# Reading an antibody interface, substitution by substitution

The starting design is an antibody Fv that sits against a bacterial DUF2442 domain-containing protein, covering several strands and a neighbouring helix.

Target sequence: MATATFEVKTYEIKIARELNASSDGTKLKFPAYILCRGEGYHVVVYVLDDTSPVPANTFIPERKRGTIFVPRWQFEWFVDLLRNETPVYCYLNNDAPNWNALYTGQEPVGEHEL

Starting design: VH: QVQLQESGPGLVKPSETLSLTCTVSGFSIIYVYWHWVRQAPGKGLEWLGVIYDFSIKDYNTPFTSRLTISVDTSKNQFSLKLSSVTAADTAVYYCAREGDLIFDHWGQGTLVTVSS VL: EIVLTQSPDFQSVTPKEKVTITCRASQSVRKYLHWYQQKPDQSPKLLIKHATTLESGIPSRFSGSGSGTDFTLTINSLEAEDAATYYCQQTNEFPVTFGQGTKLEIK

The two are predicted to dock like this:
């Protein structure tokens, strides 16, 4: 079992009317992605349209790379976390990749007044 | 069914920029690692760099100041620019795909000659 | 940077003999060591992936062994068509590196 946790230091969001990709011969449509980087790791959060099948998440420990595939209605949750919280962490799991997640630590309520 | 094809000028003048494009067919370029490798005539293989996940790049140390690798997902292409070339940059240039830590597909290679 | 050192640099070999080529990594690359064959004016052709796994379509006279830092490519009964340059490659980490090559010629 390989797991990793890293602090997200930067993130990049791309939003378009429609982006297309293939994964193992399956065509995916996604209106957005979020690229999160830190500590030599990264994760791509692929935001799928309502008609796309949801591929399995991945973690490739040798490349320090993860993926999270989410339905469109979760997009705002990820953006909200990244824009409003610090620090933000990413958890990656090779054996149970559906546990791949962005999260915060245990923080007192109201401490992040900026 | 995945195929890679390098294209670009075969002759480049010294001090100018070498520019190549790898066109990918039969697979989308967003999930895997896309590499450039070169081989000077009569010499070994030399890794230049990689691009993956749209914008993440890693360049071999001797090339960090001269090399730019980029991707165009709408055209399913990735590109190489090497600035300030000299005769030492004359080589066959290959593009390659990495999956599962293996270069599982290679282009046919294209010779670029740096000459006046 | 992980340096891969092949031995020998050159070997002139008799058909039907066993040929052994070694690749030594300056630090562990685990199983992420691959072997290629390259003939003049061709792109490299993958023979062995992940140290020991024969690529589909490659003759069974080719085999790979080793892990960590010491790796071997074996050709059990050399054929004339095996005259080529052979490279090891590691993909364990960036920068990706290649051995300097081993040229096999037929006596």
């Amino acid at each position: 079992m390989a797991t990793a946790t890293f602090e997200v230091k930067t993130y990049e969001i791309k939003i378009a009317r429609e982006l297309n990709a293939s994964s193992d011969g399956t065509k995916l449509k996604f209106p957005a992605y979020i690229l999160c980087r830190g500590e030599g790791y990264h994760v791509v959060v692929y935001v799928l349209d309502d008609t796309s099948p949801v591929p399995a998440n991945t973690f490739i420990p040798e490349r320090k790379r993860g993926t999270i595939f989410v339905p469109r209605w979760q997009f705002e949750w990820f953006v909200d976390l990244l824009r409003n919280e610090t620090p933000v962490y990413c958890y990656l799991n090779n054996d149970a990749p559906n546990w791949n997640a962005l999260y915060t630590g245990q923080e007192p309520v109201g401490e992040h007044e900026l | 069914q995945v195929q890679l094809q390098e294209s670009g000028p075969g002759l480049v003048k010294p001090s100018e920029t070498l520019s190549l494009t790898c066109t990918v067919s039969g697979f989308s370029i967003i999930y895997v690692y896309w590499h450039w490798v070169r081989q000077a005539p009569g010499k070994g293989l030399e890794w230049l760099g990689v691009i993956y996940d749209f914008s993440i790049k890693d360049y071999n140390t001797p090339f960090t100041s001269r090399l730019t690798i980029s991707v165009d997902t709408s055209k399913n292409q990735f590109s190489l620019k090497l600035s300030s070339v000299t005769a030492a940059d004359t080589a066959v240039y290959y593009c390659a795909r990495e999956g599962d830590l293996i270069f599982d597909h290679w282009g046919q290679g294209t010779l670029v000659t740096v000459s006046s | 940077e992980i340096v891969l050192t092949q031995s020998p640099d050159f070997q002139s070999v008799t058909p039907k003999e066993k040929v052994t080529i070694t690749c030594r990594a300056s630090q562990s690359v685990r199983k992420y060591l691959h072997w290629y064959q390259q003939k003049p004016d061709q792109s490299p052709k993958l023979l062995i992936k992940h140290a020991t796994t024969l690529e589909s379509g490659i003759p069974s006279r080719f085999s790979g062994s080793g892990s960590g830092t010491d790796f071997t490519l074996t050709i059990n009964s050399l054929e004339a068509e095996d005259a080529a340059t052979y490279y090891c490659q590691q993909t364990n980490e960036f920068p990706v590196t290649f051995g300097q090559g081993t040229k096999l010629e037929i006596k």

Residues are numbered sequentially along each chain, not by an antibody scheme, and the antibody's are marked heavy or light.

In CDR-H1, heavy Ile30 and Tyr31 lie against a largely hydrophobic patch of target Ala21, Leu28, Phe30, Tyr46 and Phe69. CDR-H2 covers the strands around target Tyr33 and His42, and heavy Asp53 pairs with target Arg65. CDR-H3 and the light chain meet the helix at target Glu62 and Arg63.

Every structure and outcome below comes from a computer model, and none has been measured in a lab. Each candidate is made from, and compared with, the best design so far, called the working design.

## 1. What do heavy Y31F, heavy Y52Q and light F94Y do together?

Prediction: The modelled interaction gets much stronger, and this becomes the working design.

Heavy Tyr31 touched target Leu28 and Phe69. Without the hydroxyl, heavy Phe31 also reaches target Ala21, Ser22, Ser23, Phe30 and Tyr46, suggesting a better hydrophobic fit. Heavy Gln52 trades packing on target His42 for a hydrogen bond to Arg65, while light Tyr94 keeps its packing on target Arg63 and adds a hydrogen bond. No single substitution can take the credit.

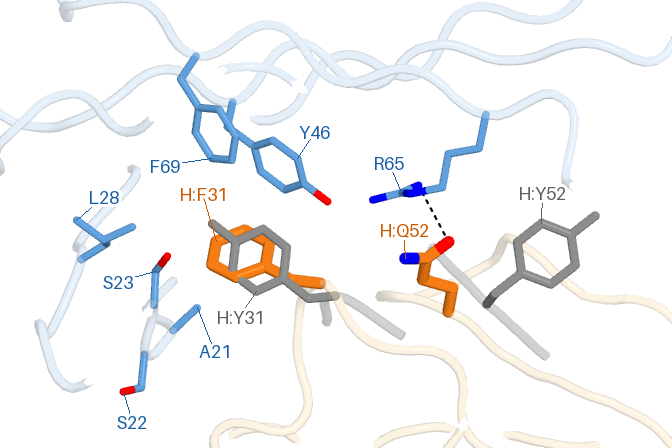
Heavy Y31F and Y52Q near target Ala21, Leu28, Tyr46, Arg65 and Phe69, with old side chains gray, new ones orange and target residues blue. Here and below, any dashes link polar atoms that lie close in one sampled model; the text counts only contacts that most of the models share.

## 2. How about heavy F27N, V32W and Y33L with light N92L?

Prediction: The set is predicted to improve binding, so all four carry forward.

Heavy Trp32 hydrogen-bonds to the backbone of target Ser22, where valine had no lasting contact, and heavy Asn27 grazes the same serine. Light Leu92 gains a backbone hydrogen bond to target Arg63. These gains may outweigh heavy Leu33's looser contact with target Arg63 and Arg65 and the loss of heavy Asp53's salt bridge.

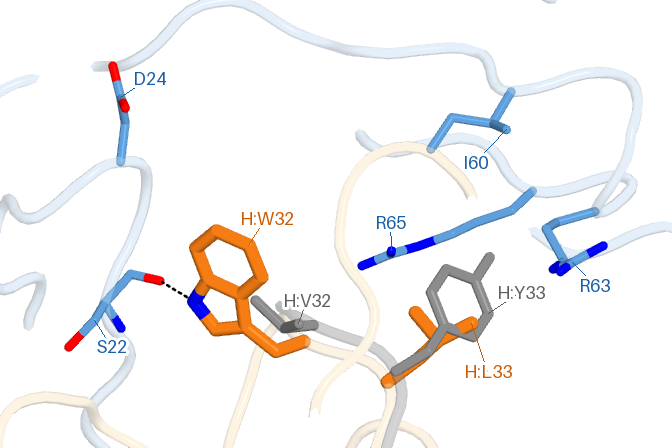
Heavy Y33L and V32W with target Ser22, Arg63 and Arg65.

## 3. What follows from heavy Q52E and D53F with light Y32R and T91Y?

Prediction: Predicted binding is sharply reduced, and the working design stays.

The model cannot place this candidate reliably, so only the old contacts offer clues. Phenylalanine cannot make heavy Asp53's hydrogen bonds to target Tyr33 and Tyr46, and light Y32R removes a ring that rested on target Glu62.

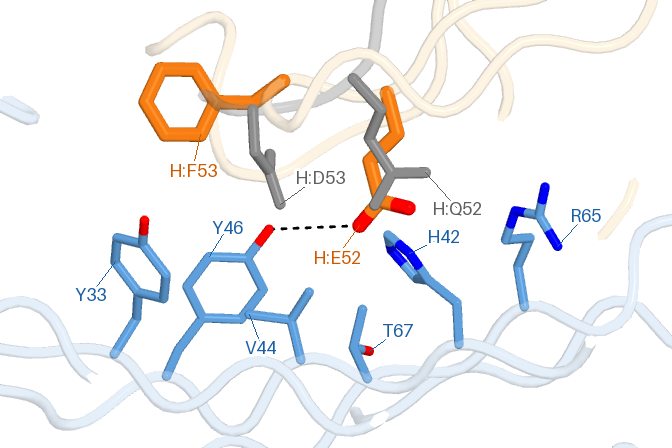
Heavy D53F and Q52E among target Tyr33, His42, Tyr46 and Arg65.

## 4. How do heavy I30F, L33Y, D58S and L101V fare?

Prediction: This candidate is far less likely to bind, by the model, and is set aside.

Heavy Leu101 touched both target Glu62 and Arg63, but the shorter valine reaches only Glu62. Heavy Phe30 keeps isoleucine's packing partners, heavy Tyr33 rests on target Arg63, and heavy position 58 stays out of steady contact. Despite some new contacts, heavy Phe31, Trp32 and Asp53 lose hydrogen bonds, which may contribute to the drop.

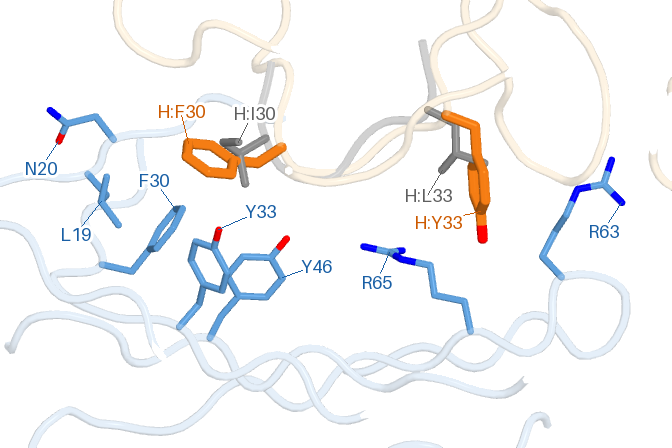
Heavy I30F and L33Y with target Phe30, Tyr46, Arg63 and Arg65.

## 5. Does heavy I56V change anything?

Prediction: It is predicted to be neutral, and isoleucine stays.

Valine touches target Leu35 and His42 just as isoleucine does. Some contacts rearrange elsewhere, but a slightly smaller branched hydrophobe seems sufficient here.

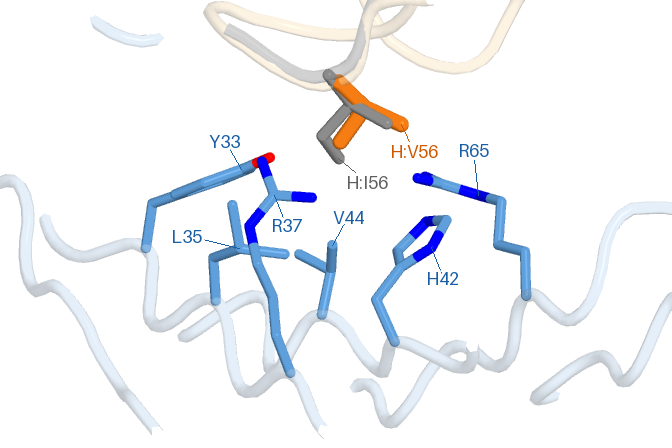
Heavy I56V beside target Leu35, Arg37 and His42.

## 6. What does a hydroxyl do in heavy F54Y?

Prediction: The modelled interaction gets much weaker, so phenylalanine remains.

Heavy Phe54 lies against target Lys14, Leu19 and Tyr33. Tyrosine loses the leucine, the pose shifts, and CDR-H1 gives up contacts with target Ala21 and Ser22. The site probably cannot accommodate the polar tip without moving the antibody.

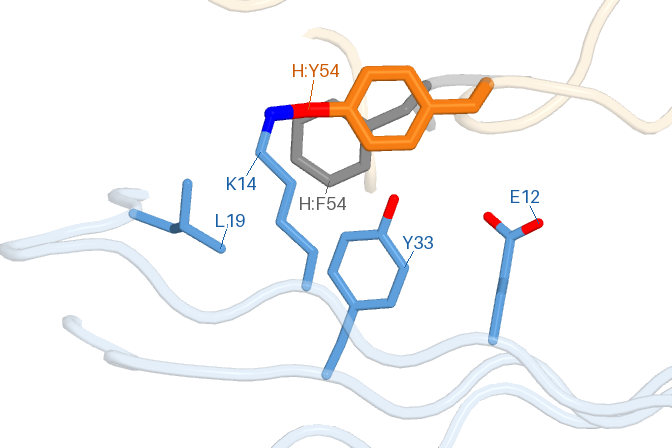
Heavy F54Y beside target Glu12, Lys14, Leu19 and Tyr33.

## 7. What about heavy W32V and E98Y with light Y94H?

Prediction: The combination is predicted to be strongly deleterious and is dropped.

No dependable pose emerges. The substitutions remove heavy Trp32's hydrogen bond to target Ser22 and replace partners of target Arg63: heavy Glu98, which formed a salt bridge, and light Tyr94. Disturbing the arginine's surroundings is a plausible cause.

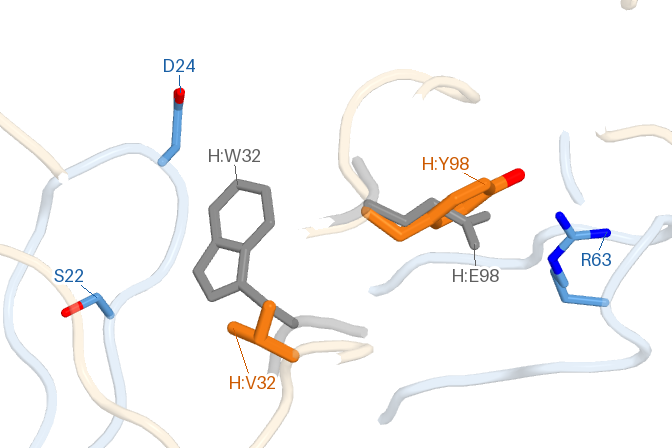
Heavy E98Y and W32V laid onto the earlier design's pose, near target Ser22, Asp24 and Arg63.

## 8. Where do heavy S28K and L101Y with light R30K lead?

Prediction: Binding is predicted to be badly impaired, and none is kept.

Heavy Ser28 sat against target Ala21 and Ser22, and heavy Leu101 against the helix, so larger replacements may crowd both sites. Light R30K keeps the charge that paired with target Glu62 but changes its geometry. With the candidate's placement uncertain, these remain guesses.

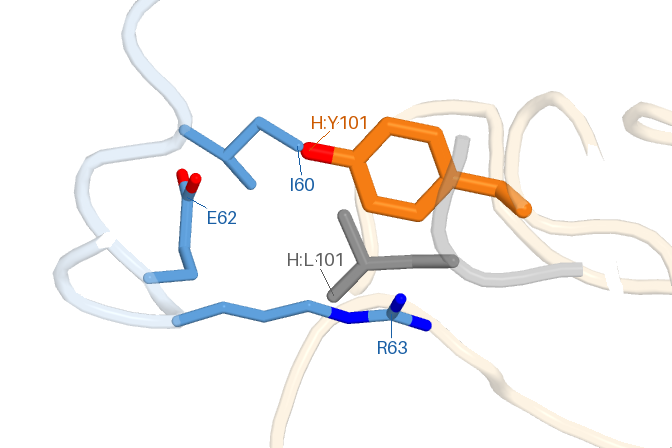
Heavy L101Y beside target Ile60, Glu62 and Arg63.

## 9. What happens with heavy N27P and L101H plus light Y32D and L92I?

Prediction: By the model, binding becomes far less likely, and the working design stands.

The model settles on no trustworthy arrangement. Light Tyr32 hydrogen-bonded to target Glu62, which an aspartate could repel. Histidine also brings polarity to the spot where heavy Leu101 lay against the helix.

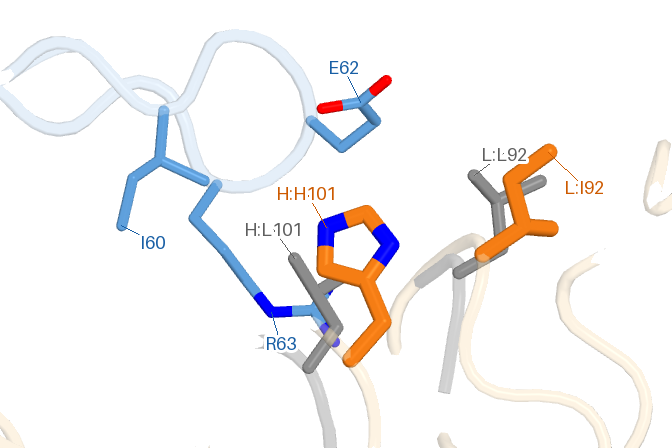
Heavy L101H and light L92I near target Ile60, Glu62 and Arg63.

## 10. How does heavy S55M fare?

Prediction: Predicted binding is reduced, so serine stays.

Heavy Ser55 makes a backbone hydrogen bond to target Arg37. Methionine instead lies across target Tyr33, Leu35 and Val44. The pose shifts, and heavy Ser28 loses its packing on target Ala21 and Ser22, as does heavy Phe31 on target Tyr46. Making room for the longer side chain apparently costs more than its contacts return.

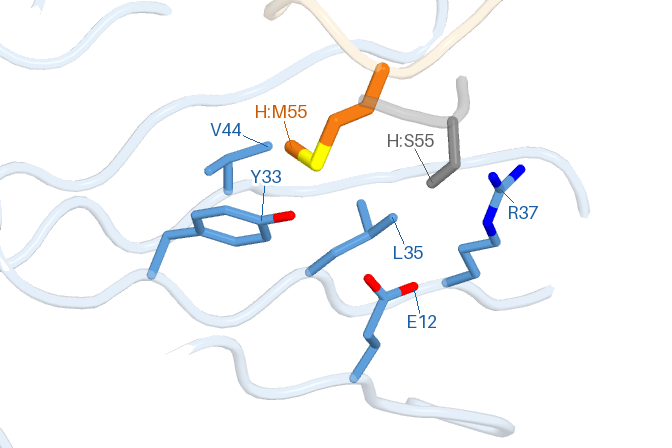
Heavy S55M among target Tyr33, Leu35, Arg37 and Val44.

## 11. What is the effect of light E93D?

Prediction: Predicted binding is essentially unchanged, and glutamate is retained.

Either acid only brushes target Arg63, so length probably matters little here. Light Leu92 picks up contact with target Glu62 without evident benefit.

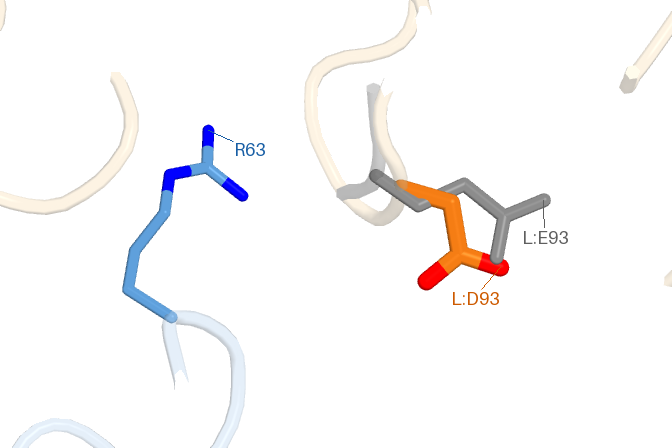
Light E93D beside target Arg63.

## 12. What is the effect of heavy E98K?

Prediction: The modelled interaction weakens greatly, and glutamate is retained.

Heavy Glu98 forms a salt bridge with target Arg63. Lysine would put like charges together, a likely reason the model finds no convincing pose. Made alone, this substitution ties the loss to this position.

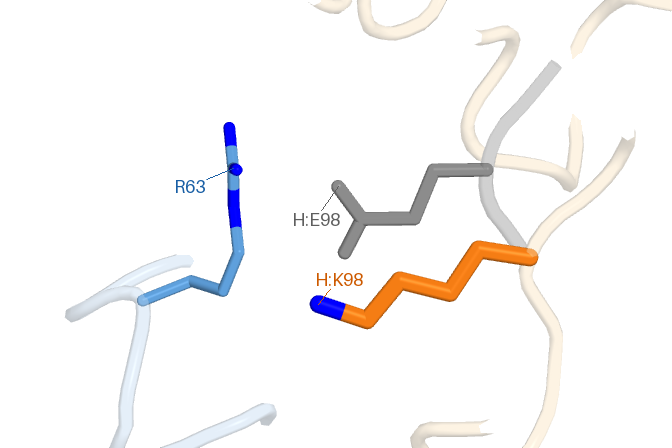
Heavy E98K beside target Arg63.

## 13. What do heavy S28D, S55N and L101Y bring?

Prediction: They are predicted to impair binding severely and are left behind.

The complex is too uncertain to read new contacts. Heavy Ser28 and Ser55 hydrogen-bonded to target Ser22 and Arg37, respectively, and larger residues may fit poorly there. Tyrosine at heavy position 101 could crowd the helix, as in candidate 8, but neither candidate isolates it.

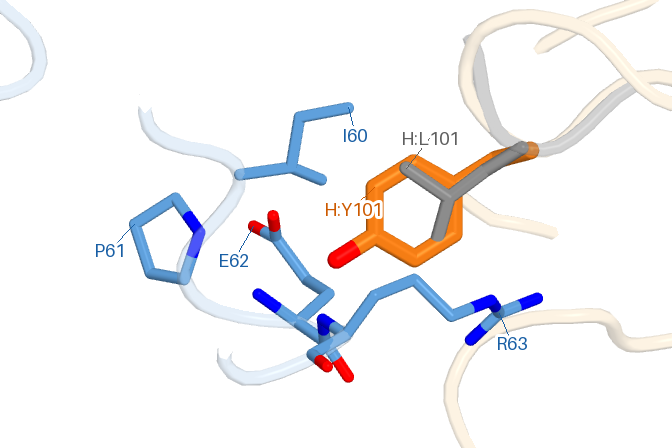
Heavy L101Y laid onto the earlier design's pose, near target Ile60, Pro61, Glu62 and Arg63.

## 14. What happens when heavy Q52Y brings back the starting residue?

Prediction: The substitution is predicted to be beneficial and joins the working design.

Glutamine hydrogen-bonded to target His42 and touched Arg65. Tyrosine rests against both, and its broad ring plausibly suits their flat groups. Heavy Asp53 now bonds to target His42 in place of target Tyr33, and heavy Phe31 gains packing on target Ala21 and Leu28, although heavy Trp32 loses its hydrogen bond. Candidate 1 may therefore have improved despite heavy Y52Q.

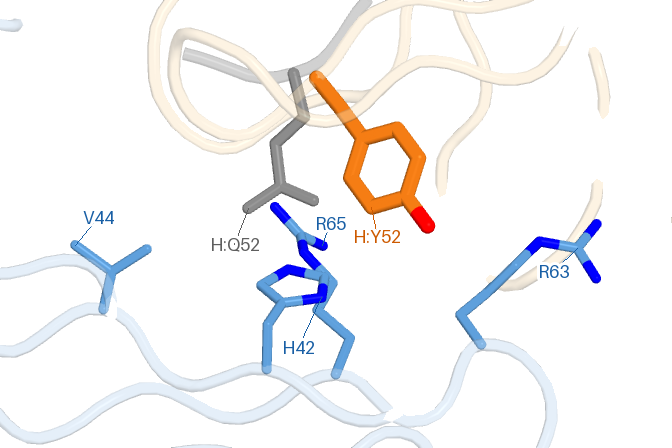
Heavy Q52Y among target His42, Val44, Arg63 and Arg65.

## 15. How about heavy I30L, Y52H and I56D with light L92D?

Prediction: Predicted binding falls steeply, leaving the working design in place.

Heavy Asp56 gains a salt bridge to target Arg37 but gives up isoleucine's contact with target Leu35. Heavy Leu30 loses target Ala21 and Tyr46, heavy His52 loses target His42, and light Asp92 lacks the backbone hydrogen bond to target Arg63. The new charge pair seems unable to offset these losses.

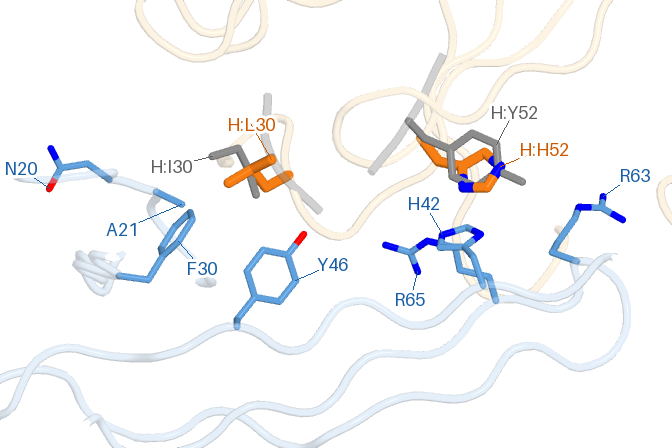
Heavy I30L and Y52H with target Ala21, Phe30, His42, Tyr46 and Arg65.

## 16. What follows from heavy S55F and E98D with light Y94D?

Prediction: The model finds this candidate much less likely to bind, and it is not adopted.

Both aspartates form salt bridges with target Arg63, but light Tyr94's packing and light Thr91's backbone hydrogen bond disappear. Heavy Phe55 only skims target Glu12 and Leu35, serine's bonds to target Arg37 are gone, and heavy Ile56 loses target Leu35 and Arg37. Again, extra charge appears not to replace a close fit.

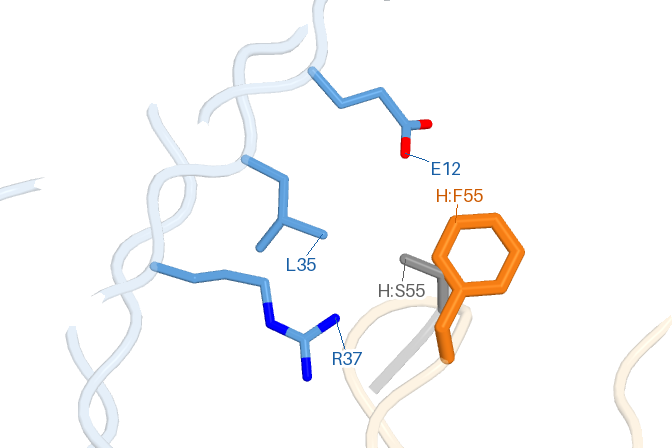
Heavy S55F near target Glu12, Leu35 and Arg37.

## The best design

Candidate 14 is the best of the series, with a confidently modelled interface and predicted binding far better than at the start. It carries heavy F27N, Y31F, V32W and Y33L, plus light N92L and F94Y.

Final design: VH: QVQLQESGPGLVKPSETLSLTCTVSGNSIIFWLWHWVRQAPGKGLEWLGVIYDFSIKDYNTPFTSRLTISVDTSKNQFSLKLSSVTAADTAVYYCAREGDLIFDHWGQGTLVTVSS VL: EIVLTQSPDFQSVTPKEKVTITCRASQSVRKYLHWYQQKPDQSPKLLIKHATTLESGIPSRFSGSGSGTDFTLTINSLEAEDAATYYCQQTLEYPVTFGQGTKLEIK

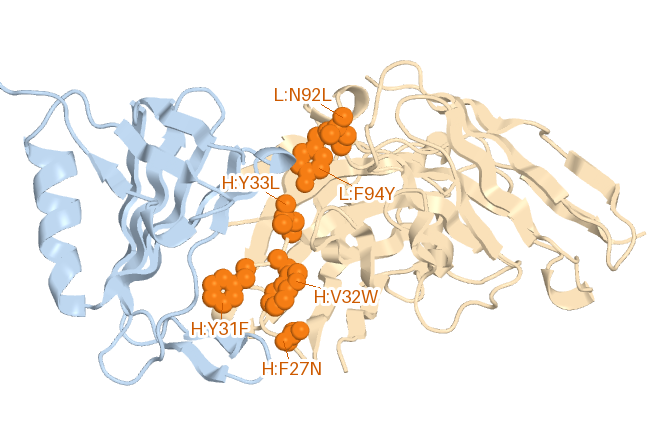
The whole final complex, with the target pale blue, the antibody pale orange and side chains that differ from the start as orange spheres.

## What this target wants from a binder

At the helix, the predictions favor surrounding target Arg63 with an acid at heavy 98, a hydrogen-bonding ring at light 94 and backbone bonds from light 91 and 92. Heavy Leu101, light Tyr32 and light Arg30 engage neighbouring target Glu62. Of these positions, only heavy 98 is tested alone.

On the strands, they favor hydrophobic heavy Ile30 and Phe31 against the patch around target Ala21, though that evidence comes from grouped substitutions. Single substitutions support tyrosine at heavy 52, phenylalanine at heavy 54, a small serine at heavy 55 and either isoleucine or valine at heavy 56. Heavy Asp53 supplies the acid for target Arg65.

The predictions argue against a positive charge at heavy 98, a hydroxyl on heavy Phe54 and bulk at heavy 55. More tentatively, they disfavor replacing heavy Leu101 or trading close packing for extra salt bridges.